# Editing a nanobody against a bacterial polyketide cyclase

The target is a bacterial polyketide cyclase, or possibly one domain of it: MDGKPRVYESAVIAAPREKVWERVRDFNALPVWHPAIAKSELEGGECVGCVRHFFLQDGAELREKLLALSDLDCACVYAILESPMPLKDYVATLRLYEITATKQTFAEWFAYFDVTDPSAEAGTVETVHGVFRTGLESLVKYFA

Starting nanobody, numbered sequentially along the chain: EVQLVESGGGLVQAGGSLRLSCVASGIKLEYTYIAWYRQPPGNERDWVATIWLGRTRYADSVKGRFTVSRDNAKNTLYLQMNSLEPEDTATYYCWDAFNNIWGQGTLVTVSS

In silico complex, binder last:
Amino acid sequence: MDGKPRVYESAVIAAPREKVWERVRDFNALPVWHPAIAKSELEGGECVGCVRHFFLQDGAELREKLLALSDLDCACVYAILESPMPLKDYVATLRLYEITATKQTFAEWFAYFDVTDPSAEAGTVETVHGVFRTGLESLVKYFA
Amino acid sequence: EVQLVESGGGLVQAGGSLRLSCVASGIKLEYTYIAWYRQPPGNERDWVATIWLGRTRYADSVKGRFTVSRDNAKNTLYLQMNSLEPEDTATYYCWDAFNNIWGQGTLVTVSS
Repeated sequence: MDGKPRVYESAVIAAPREKVWERVRDFNALPVWHPAIAKSELEGGECVGCVRHFFLQDGAELREKLLALSDLDCACVYAILESPMPLKDYVATLRLYEITATKQTFAEWFAYFDVTDPSAEAGTVETVHGVFRTGLESLVKYFA
Repeated sequence: EVQLVESGGGLVQAGGSLRLSCVASGIKLEYTYIAWYRQPPGNERDWVATIWLGRTRYADSVKGRFTVSRDNAKNTLYLQMNSLEPEDTATYYCWDAFNNIWGQGTLVTVSS
């Protein structure tokens, strides 16, 4: 690893940071705003250390653990515990900043991980890009 | 259980056309990040084309000649291959990215 995230995506959202954060801060609410997610259930309460157990629209099943949540910084960090994708040591951050000149939101979503199946390396990296981009684009549309 | 089954490969002369099919079970292709890859004899698998949520992307080597389409009612992915060249000779696979599932492949041989 050269220290850079394997995937980095960003977007400008035409809404104040607090409004965007209200929509995304609920770790179990992915199905509300990410179009690829069909349903999600939370295990272990709504605090750091809890796990979201969710299904994609295509039936793929994942479990992710909340590692950090900061309402002050409008950021969360999570790890994949279980996934059918060939990922290892996956940790991702979704973070929001205020653009002071416009009072809009700059959102970034990025992840560190290794791919465990060499034949799927480039494809898996592009898939993660696609998931993050799709989620960010849905937020852009929602607040437009 | 997710399964992908490719078909439609065969022998074709340069300049010809073929249409490959990938039939899926256990998933809905409408929402699946799914791709075509190919493996030329003695070489690594190369990306060919991807479709996800209505967006298609193609490798530079096949742009303008290959078209990906999907029939959601038949849960089938297609690869229309036109203006085939000997360099297109390969085993063609479909790949479900989220489940990391490959089909068995279908062989395309393009003769000069």

All structures and effects described here come from computational prediction, and none has been measured.

## 1. What does R55P do in the binder's CDR2?

It is predicted to be deleterious. Binder Arg55 forms a salt bridge with target Glu137, whereas the proline variant has no reliable pose. Proline removes the positive charge and restricts the backbone, and either could explain the loss. The starting design remains the incumbent, the best design so far.

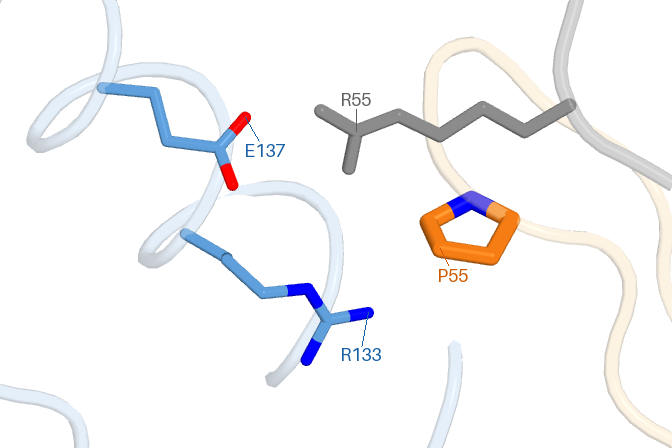
R55P near target Arg133 and Glu137, with the old side chain gray, the new one orange and target residues blue. Only one of the repeated predictions is pictured each time, with dashes for its possible hydrogen bonds; the description keeps to bonds found in a majority of the models.

## 2. How do Y31H, R57Y and N99F fare together?

The variant ranks far lower and is dropped. In the incumbent, Tyr31 in CDR1 rests against target Gln57 and Asp58, Arg57 in CDR2 pairs with target Glu126, and Asn99 in CDR3 grazes target Pro84. Tyrosine cannot replace a salt bridge, and phenylalanine adds bulk in place of a polar amide. With no dependable pose, however, no single edit can be blamed.

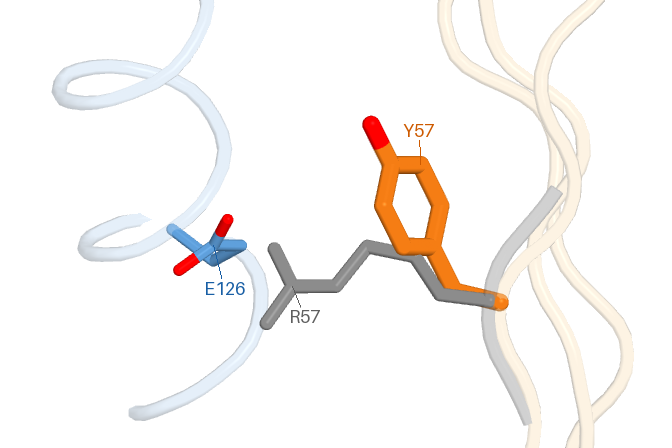
R57Y near target Glu126, with the variant laid onto the earlier design's pose.

## 3. What follows from K28T and Y31F in CDR1?

The pair is predicted to be neutral, and the incumbent stays. Neither lysine nor threonine at binder position 28 makes lasting contact with the target. Phe31 lies against target Gln57 and Asp58 just as Tyr31 does, which suggests that the tyrosine hydroxyl contributes little at this loop.

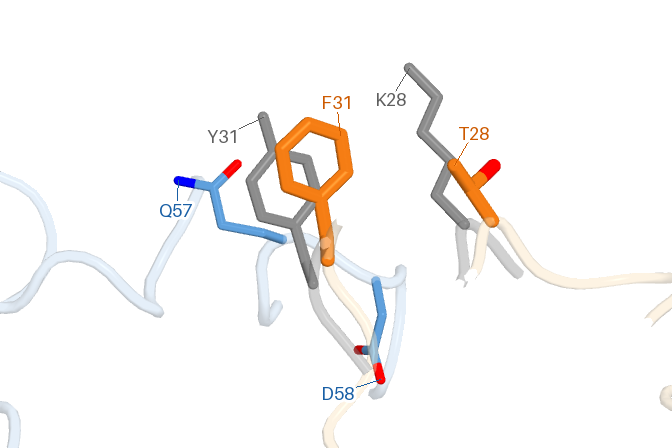
Y31F and K28T, shown with target Gln57 and Asp58.

## 4. What is the effect of Y31R, Y33T and R55Y?

Together they are expected to reduce affinity and are not kept. They replace the CDR1 ring beside target Gln57 and Asp58, shrink the CDR1 side chain on target Thr127, and remove the CDR2 charge that pairs with target Glu137. Arginine might seem a natural partner for Asp58, but the variant yields no trustworthy pose in which to check that.

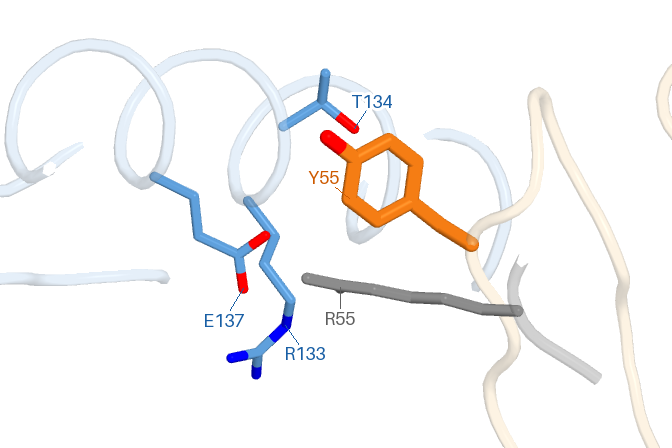
R55Y near target Arg133, Thr134 and Glu137.

## 5. What happens with A97H in CDR3?

The edit is computed to be unfavorable and is discarded. Binder Ala97 sits against Thr127 on the target's helix, and with histidine there the complex cannot be placed with confidence. A likely reason is that a space suited to a methyl group cannot take a larger, polar ring.

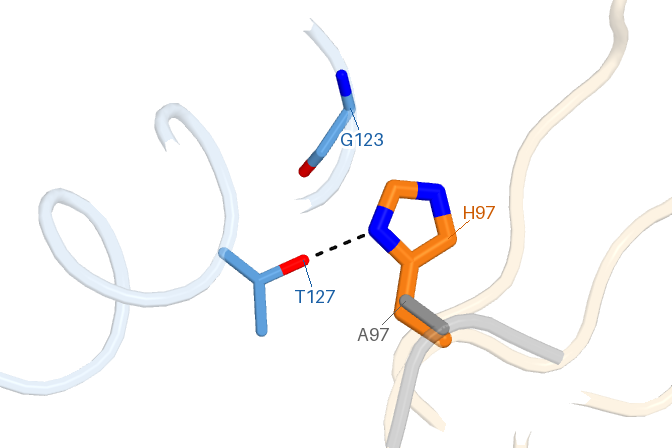
A97H near target Gly123 and Thr127.

## 6. What does T32S do in CDR1?

It is predicted to be beneficial, and this variant becomes the incumbent. Serine keeps threonine's hydroxyl and sheds its methyl group. Both residues only brush target Asp58, so the contacts do not explain the gain.

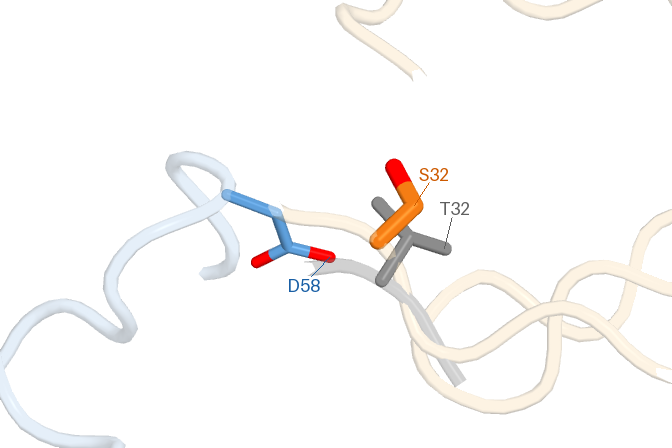
T32S beside target Asp58.

## 7. How does the design respond to Y31H, Y33D and W52F?

The combination is computed to be strongly unfavorable, so the incumbent stands. All of these edits shrink aromatic side chains of the binder: Tyr31 at target Gln57 and Asp58, Tyr33 at target Thr127, and Trp52 in CDR2, which covers target Ala36, Gly130, Val131 and Thr134. No reliable pose emerges. This background may not tolerate losing so much packing at once.

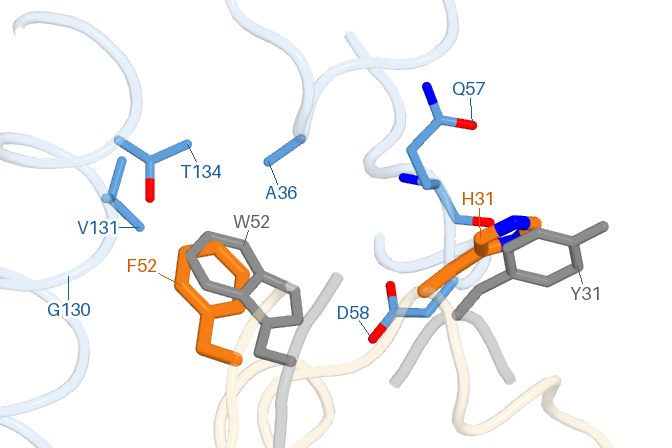
W52F and Y31H with target Ala36, Gln57, Asp58, Gly130, Val131 and Thr134.

## 8. What comes of Y33L, D96R and N99I?

This variant ranks far lower and is set aside. Binder Asp96 in CDR3 lies close to the like-charged target Asp58, so reversing its charge looks attractive on paper. Arginine is also much longer, though, and it arrives with aliphatic replacements for Tyr33, on target Thr127, and Asn99, at the fringe of target Asp58 and Pro84. The pose is too uncertain to separate these effects.

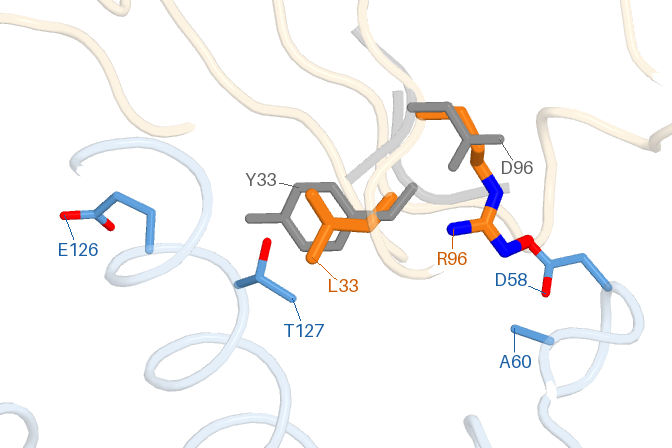
D96R and Y33L with target Asp58, Ala60, Glu126 and Thr127.

## 9. What does W52F do alone?

It is expected to hurt badly and is not adopted. The broad indole of binder Trp52 reaches from target Ala36, in a loop, to Gly130, Val131 and Thr134 on the helix. With phenylalanine's smaller ring, the complex has no dependable pose. The inference is that this incumbent relies on tryptophan's extra surface.

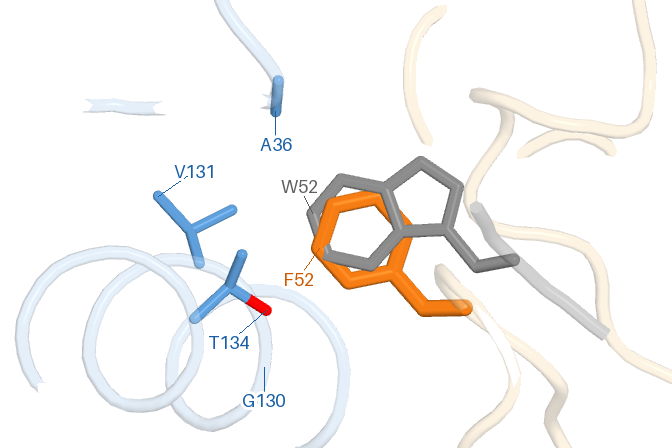
W52F with target Ala36, Gly130, Val131 and Thr134.

## 10. What about Y31H paired with W52F?

The pair is predicted to be strongly deleterious, leaving the incumbent in place. Binder Tyr31, on target Gln57 and Asp58, and Trp52, on the helix and Ala36, both give way to smaller rings, and the pose is again uncertain. W52F alone produces a similarly large drop, so this says little about histidine at position 31.

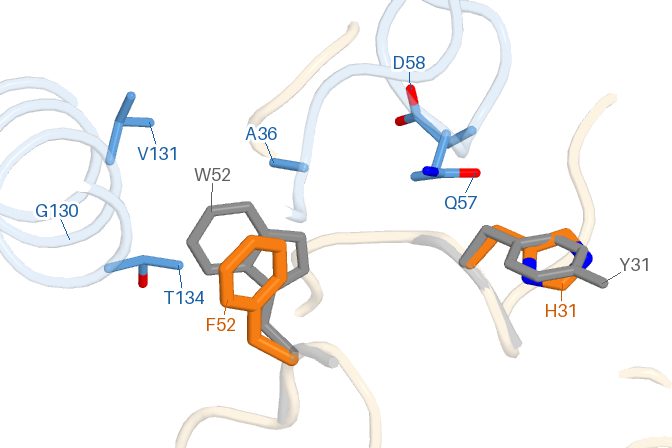
W52F and Y31H with target Ala36, Gln57, Asp58, Gly130, Val131 and Thr134, the variant laid onto the earlier design's pose.

## 11. What does Y33D do alone?

The variant ranks lower and is not retained. Binder Asp33 keeps tyrosine's contact with target Thr127 and adds a hydrogen bond to it. Elsewhere, binder Tyr37, Arg57 and Trp95 gain packing against target Gly123, Glu126 and Pro86, respectively, while binder Asn100 loses its hydrogen bond to target Asp117. In this background, the new contacts apparently do not make up for what is given up.

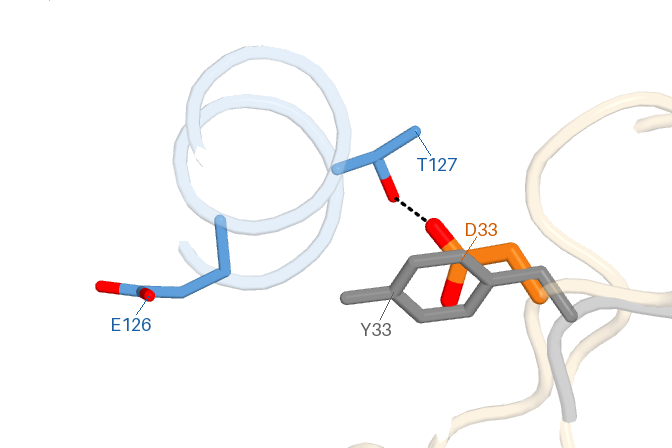
Y33D near target Glu126 and Thr127.

## 12. How do Y33D and N99V fare together?

They are expected to reduce affinity sharply, and both are dropped. Besides replacing the ring on target Thr127, the variant puts a branched, nonpolar residue where binder Asn99 skims target Asp58 and Pro84. Y33D alone keeps a well-defined pose and costs less, whereas this pair has no such pose. Valine therefore seems to add to the damage, perhaps because it suits an acidic neighbor poorly.

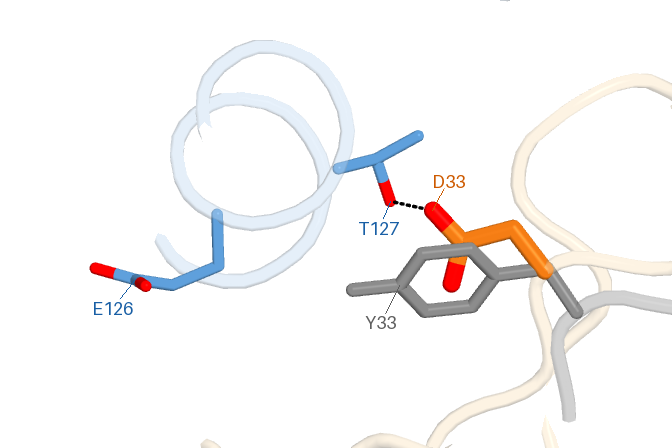
Y33D with target Glu126 and Thr127.

## 13. What is the result of Y31N and N99S?

No clear change in affinity is predicted, so the incumbent stays. Binder Asn31 still lies against target Gln57 and Asp58, suggesting that this contact does not require an aromatic ring. Ser99 gives up asparagine's faint contact with target Asp58 and Pro84 at no evident net cost.

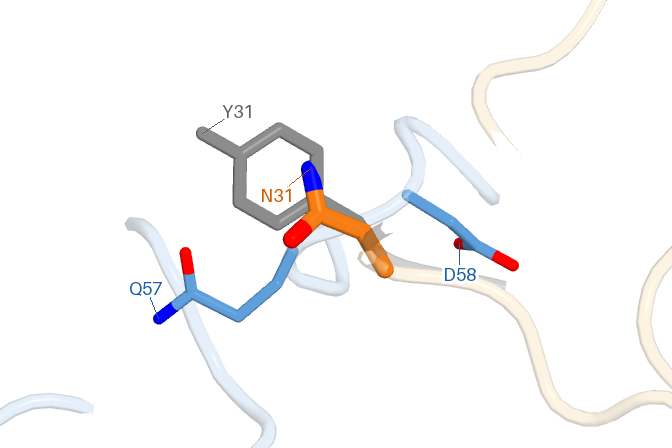
Y31N beside target Gln57 and Asp58.

## 14. What do R57N, D96T and F98W do?

The set is computed to be highly unfavorable and is rejected. Binder Arg57 pairs with target Glu126, though it also lies near the like-charged Arg133, and Asp96 sits near target Asp58. Binder Phe98 in CDR3 nestles among target Leu56, Met85, Thr127 and Val131. The variant has no reliable pose. Losing the salt bridge or crowding this largely hydrophobic site could outweigh any relief from charge repulsion.

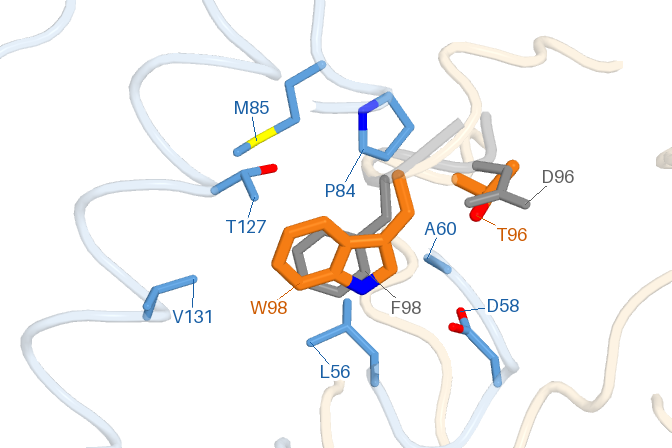
F98W and D96T with target Leu56, Asp58, Ala60, Pro84, Met85, Thr127 and Val131.

## 15. What happens with S32N, D96N and F98W?

These edits are expected to hurt and are not carried forward. The binder adopts a different pose, in which Asn32 grazes target Glu126 instead of Asp58 and Asn96 has no lasting contact. Binder Trp98 leaves target Leu56 and Met85 to lie along Thr127, Gly130 and Val131, with backbone hydrogen bonds involving target Arg133 and Thr134. The larger ring may not fit phenylalanine's site, although no variant tests it alone.

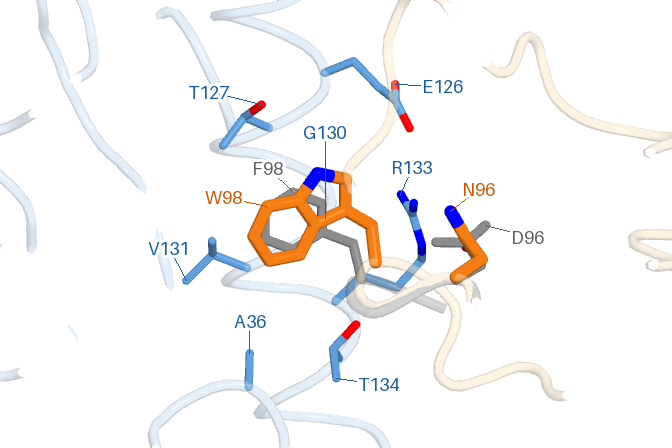
F98W and D96N with target Ala36, Glu126, Thr127, Gly130, Val131, Arg133 and Thr134, the old binder laid onto the new pose.

## 16. What comes of pairing W52F with N99V?

The variant ranks far lower, and the incumbent is unchanged. It trims the binder's ring over target Ala36 and the helix, and removes the amide near target Asp58 and Pro84. As with W52F alone, no convincing pose is found, so valine offers no rescue and its own cost is hidden.

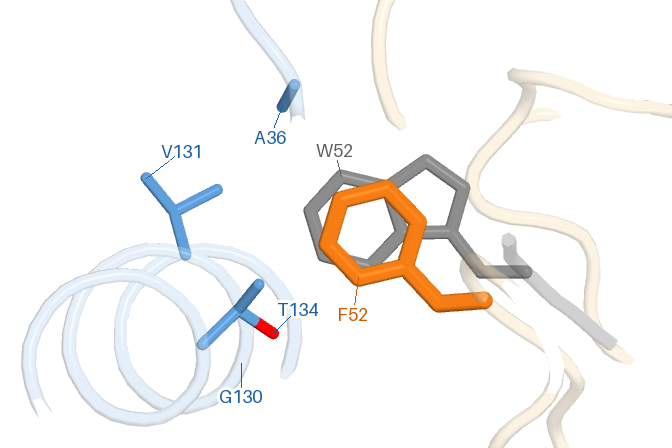
W52F near target Ala36, Gly130, Val131 and Thr134.

## 17. What comes of pairing W52F with D96G?

The pair is expected to enhance affinity, and both edits enter the new incumbent. Binder Phe52 retains only Gly130 among tryptophan's target contacts. Gly96 makes no lasting contact, but it removes the negative charge near target Asp58, and binder Ser32 now packs against that aspartate and hydrogen-bonds to it. Binder Arg57 also no longer sits close to target Arg133.

Because W52F alone ranks far lower on the same background, D96G accounts for the reversal. Less repulsion, more room and a more flexible CDR3 are all plausible reasons. Whether Phe52 is preferable to tryptophan once Gly96 is present remains untested.

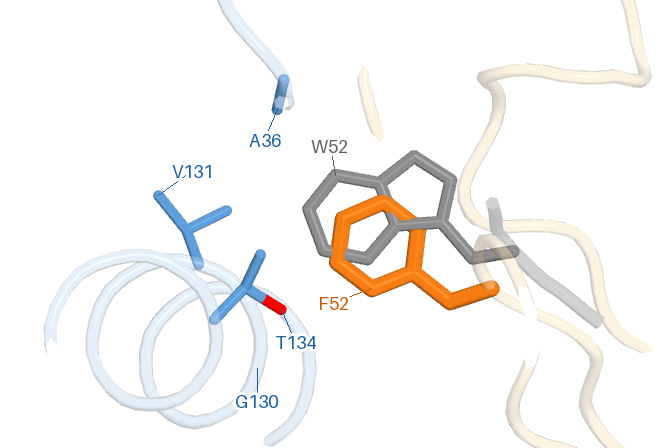
W52F shown against target Ala36, Gly130, Val131 and Thr134.

## 18. What is the effect of Y31H, Y33D and W95H?

The combination is predicted to be strongly beneficial and becomes the incumbent. Binder His31 keeps the contact with target Gln57 and Asp58. Asp33 gives up tyrosine's packing on target Glu126, but stays on Thr127 and hydrogen-bonds to it. In CDR3, His95 lets go of target Ala120 and Gly123, which Trp95 had covered.

The binder's framework residue Tyr37 now packs on Ala120 and hydrogen-bonds to the backbone of both Ala120 and Gly123, so removing the bulky indole may let it approach. Meanwhile, binder Arg55 loses its salt bridge to target Glu137, and Asn100 loses its contacts with target Pro86 and Asp117. W95H is the only edit not tried earlier, but the background has also changed, so the credit belongs to the set.

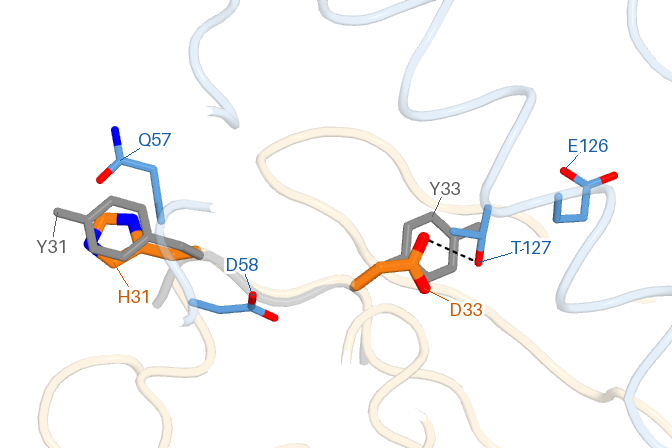
Y31H and Y33D with target Gln57, Asp58, Glu126 and Thr127.

## Which design ranks highest overall?

The last variant, carrying Y31H, T32S, Y33D, W52F, W95H and D96G, ranks far higher than the start and has a confidently predicted interface.

Its sequence: EVQLVESGGGLVQAGGSLRLSCVASGIKLEHSDIAWYRQPPGNERDWVATIFLGRTRYADSVKGRFTVSRDNAKNTLYLQMNSLEPEDTATYYCHGAFNNIWGQGTLVTVSS

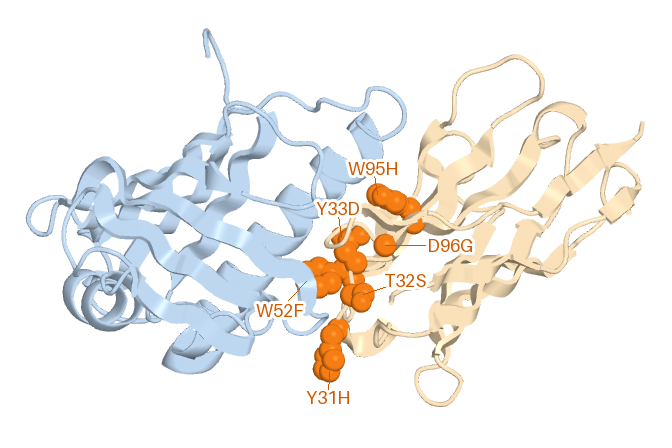
The whole final complex, with the target pale blue, the binder pale orange and side chains that differ from the start as orange spheres.

## What does this target want from a binder?

At the target's Gln57 and Asp58 loop, the predictions favor uncharged, polar partners. Binder Ser32 and Asn99 hydrogen-bond to Asp58, and His31 packs alongside, at a position that also accepts tyrosine, phenylalanine or asparagine. Glycine is favored over aspartate at binder position 96, at least with Phe52 present.

Along the target's helix, they favor close packing and well-placed polar groups. Binder Asp33 hydrogen-bonds to Thr127, the small Ala97 rests against it, and Phe52 covers Gly130. Binder Phe98 spans target Leu56, Asp58, Thr127 and Val131. Binder Arg55 now supplies the positive charge for target Glu126, with Arg57 packed against the same residue. The framework contributes too: Tyr37 bonds to the backbone of target Ala120 and Gly123, Trp47 lies on Ala122, Gly123 and Glu126, and Trp102 meets Ala120.

The predictions argue against proline at binder position 55 and histidine at 97. Variants that replace either CDR2 arginine, put tryptophan at 98 or make 99 hydrophobic also rank lower, though mostly with other edits present. Finally, they favor judging edits in context, since W52F and Y33D are each unfavorable alone, yet both belong to the highest-ranked design.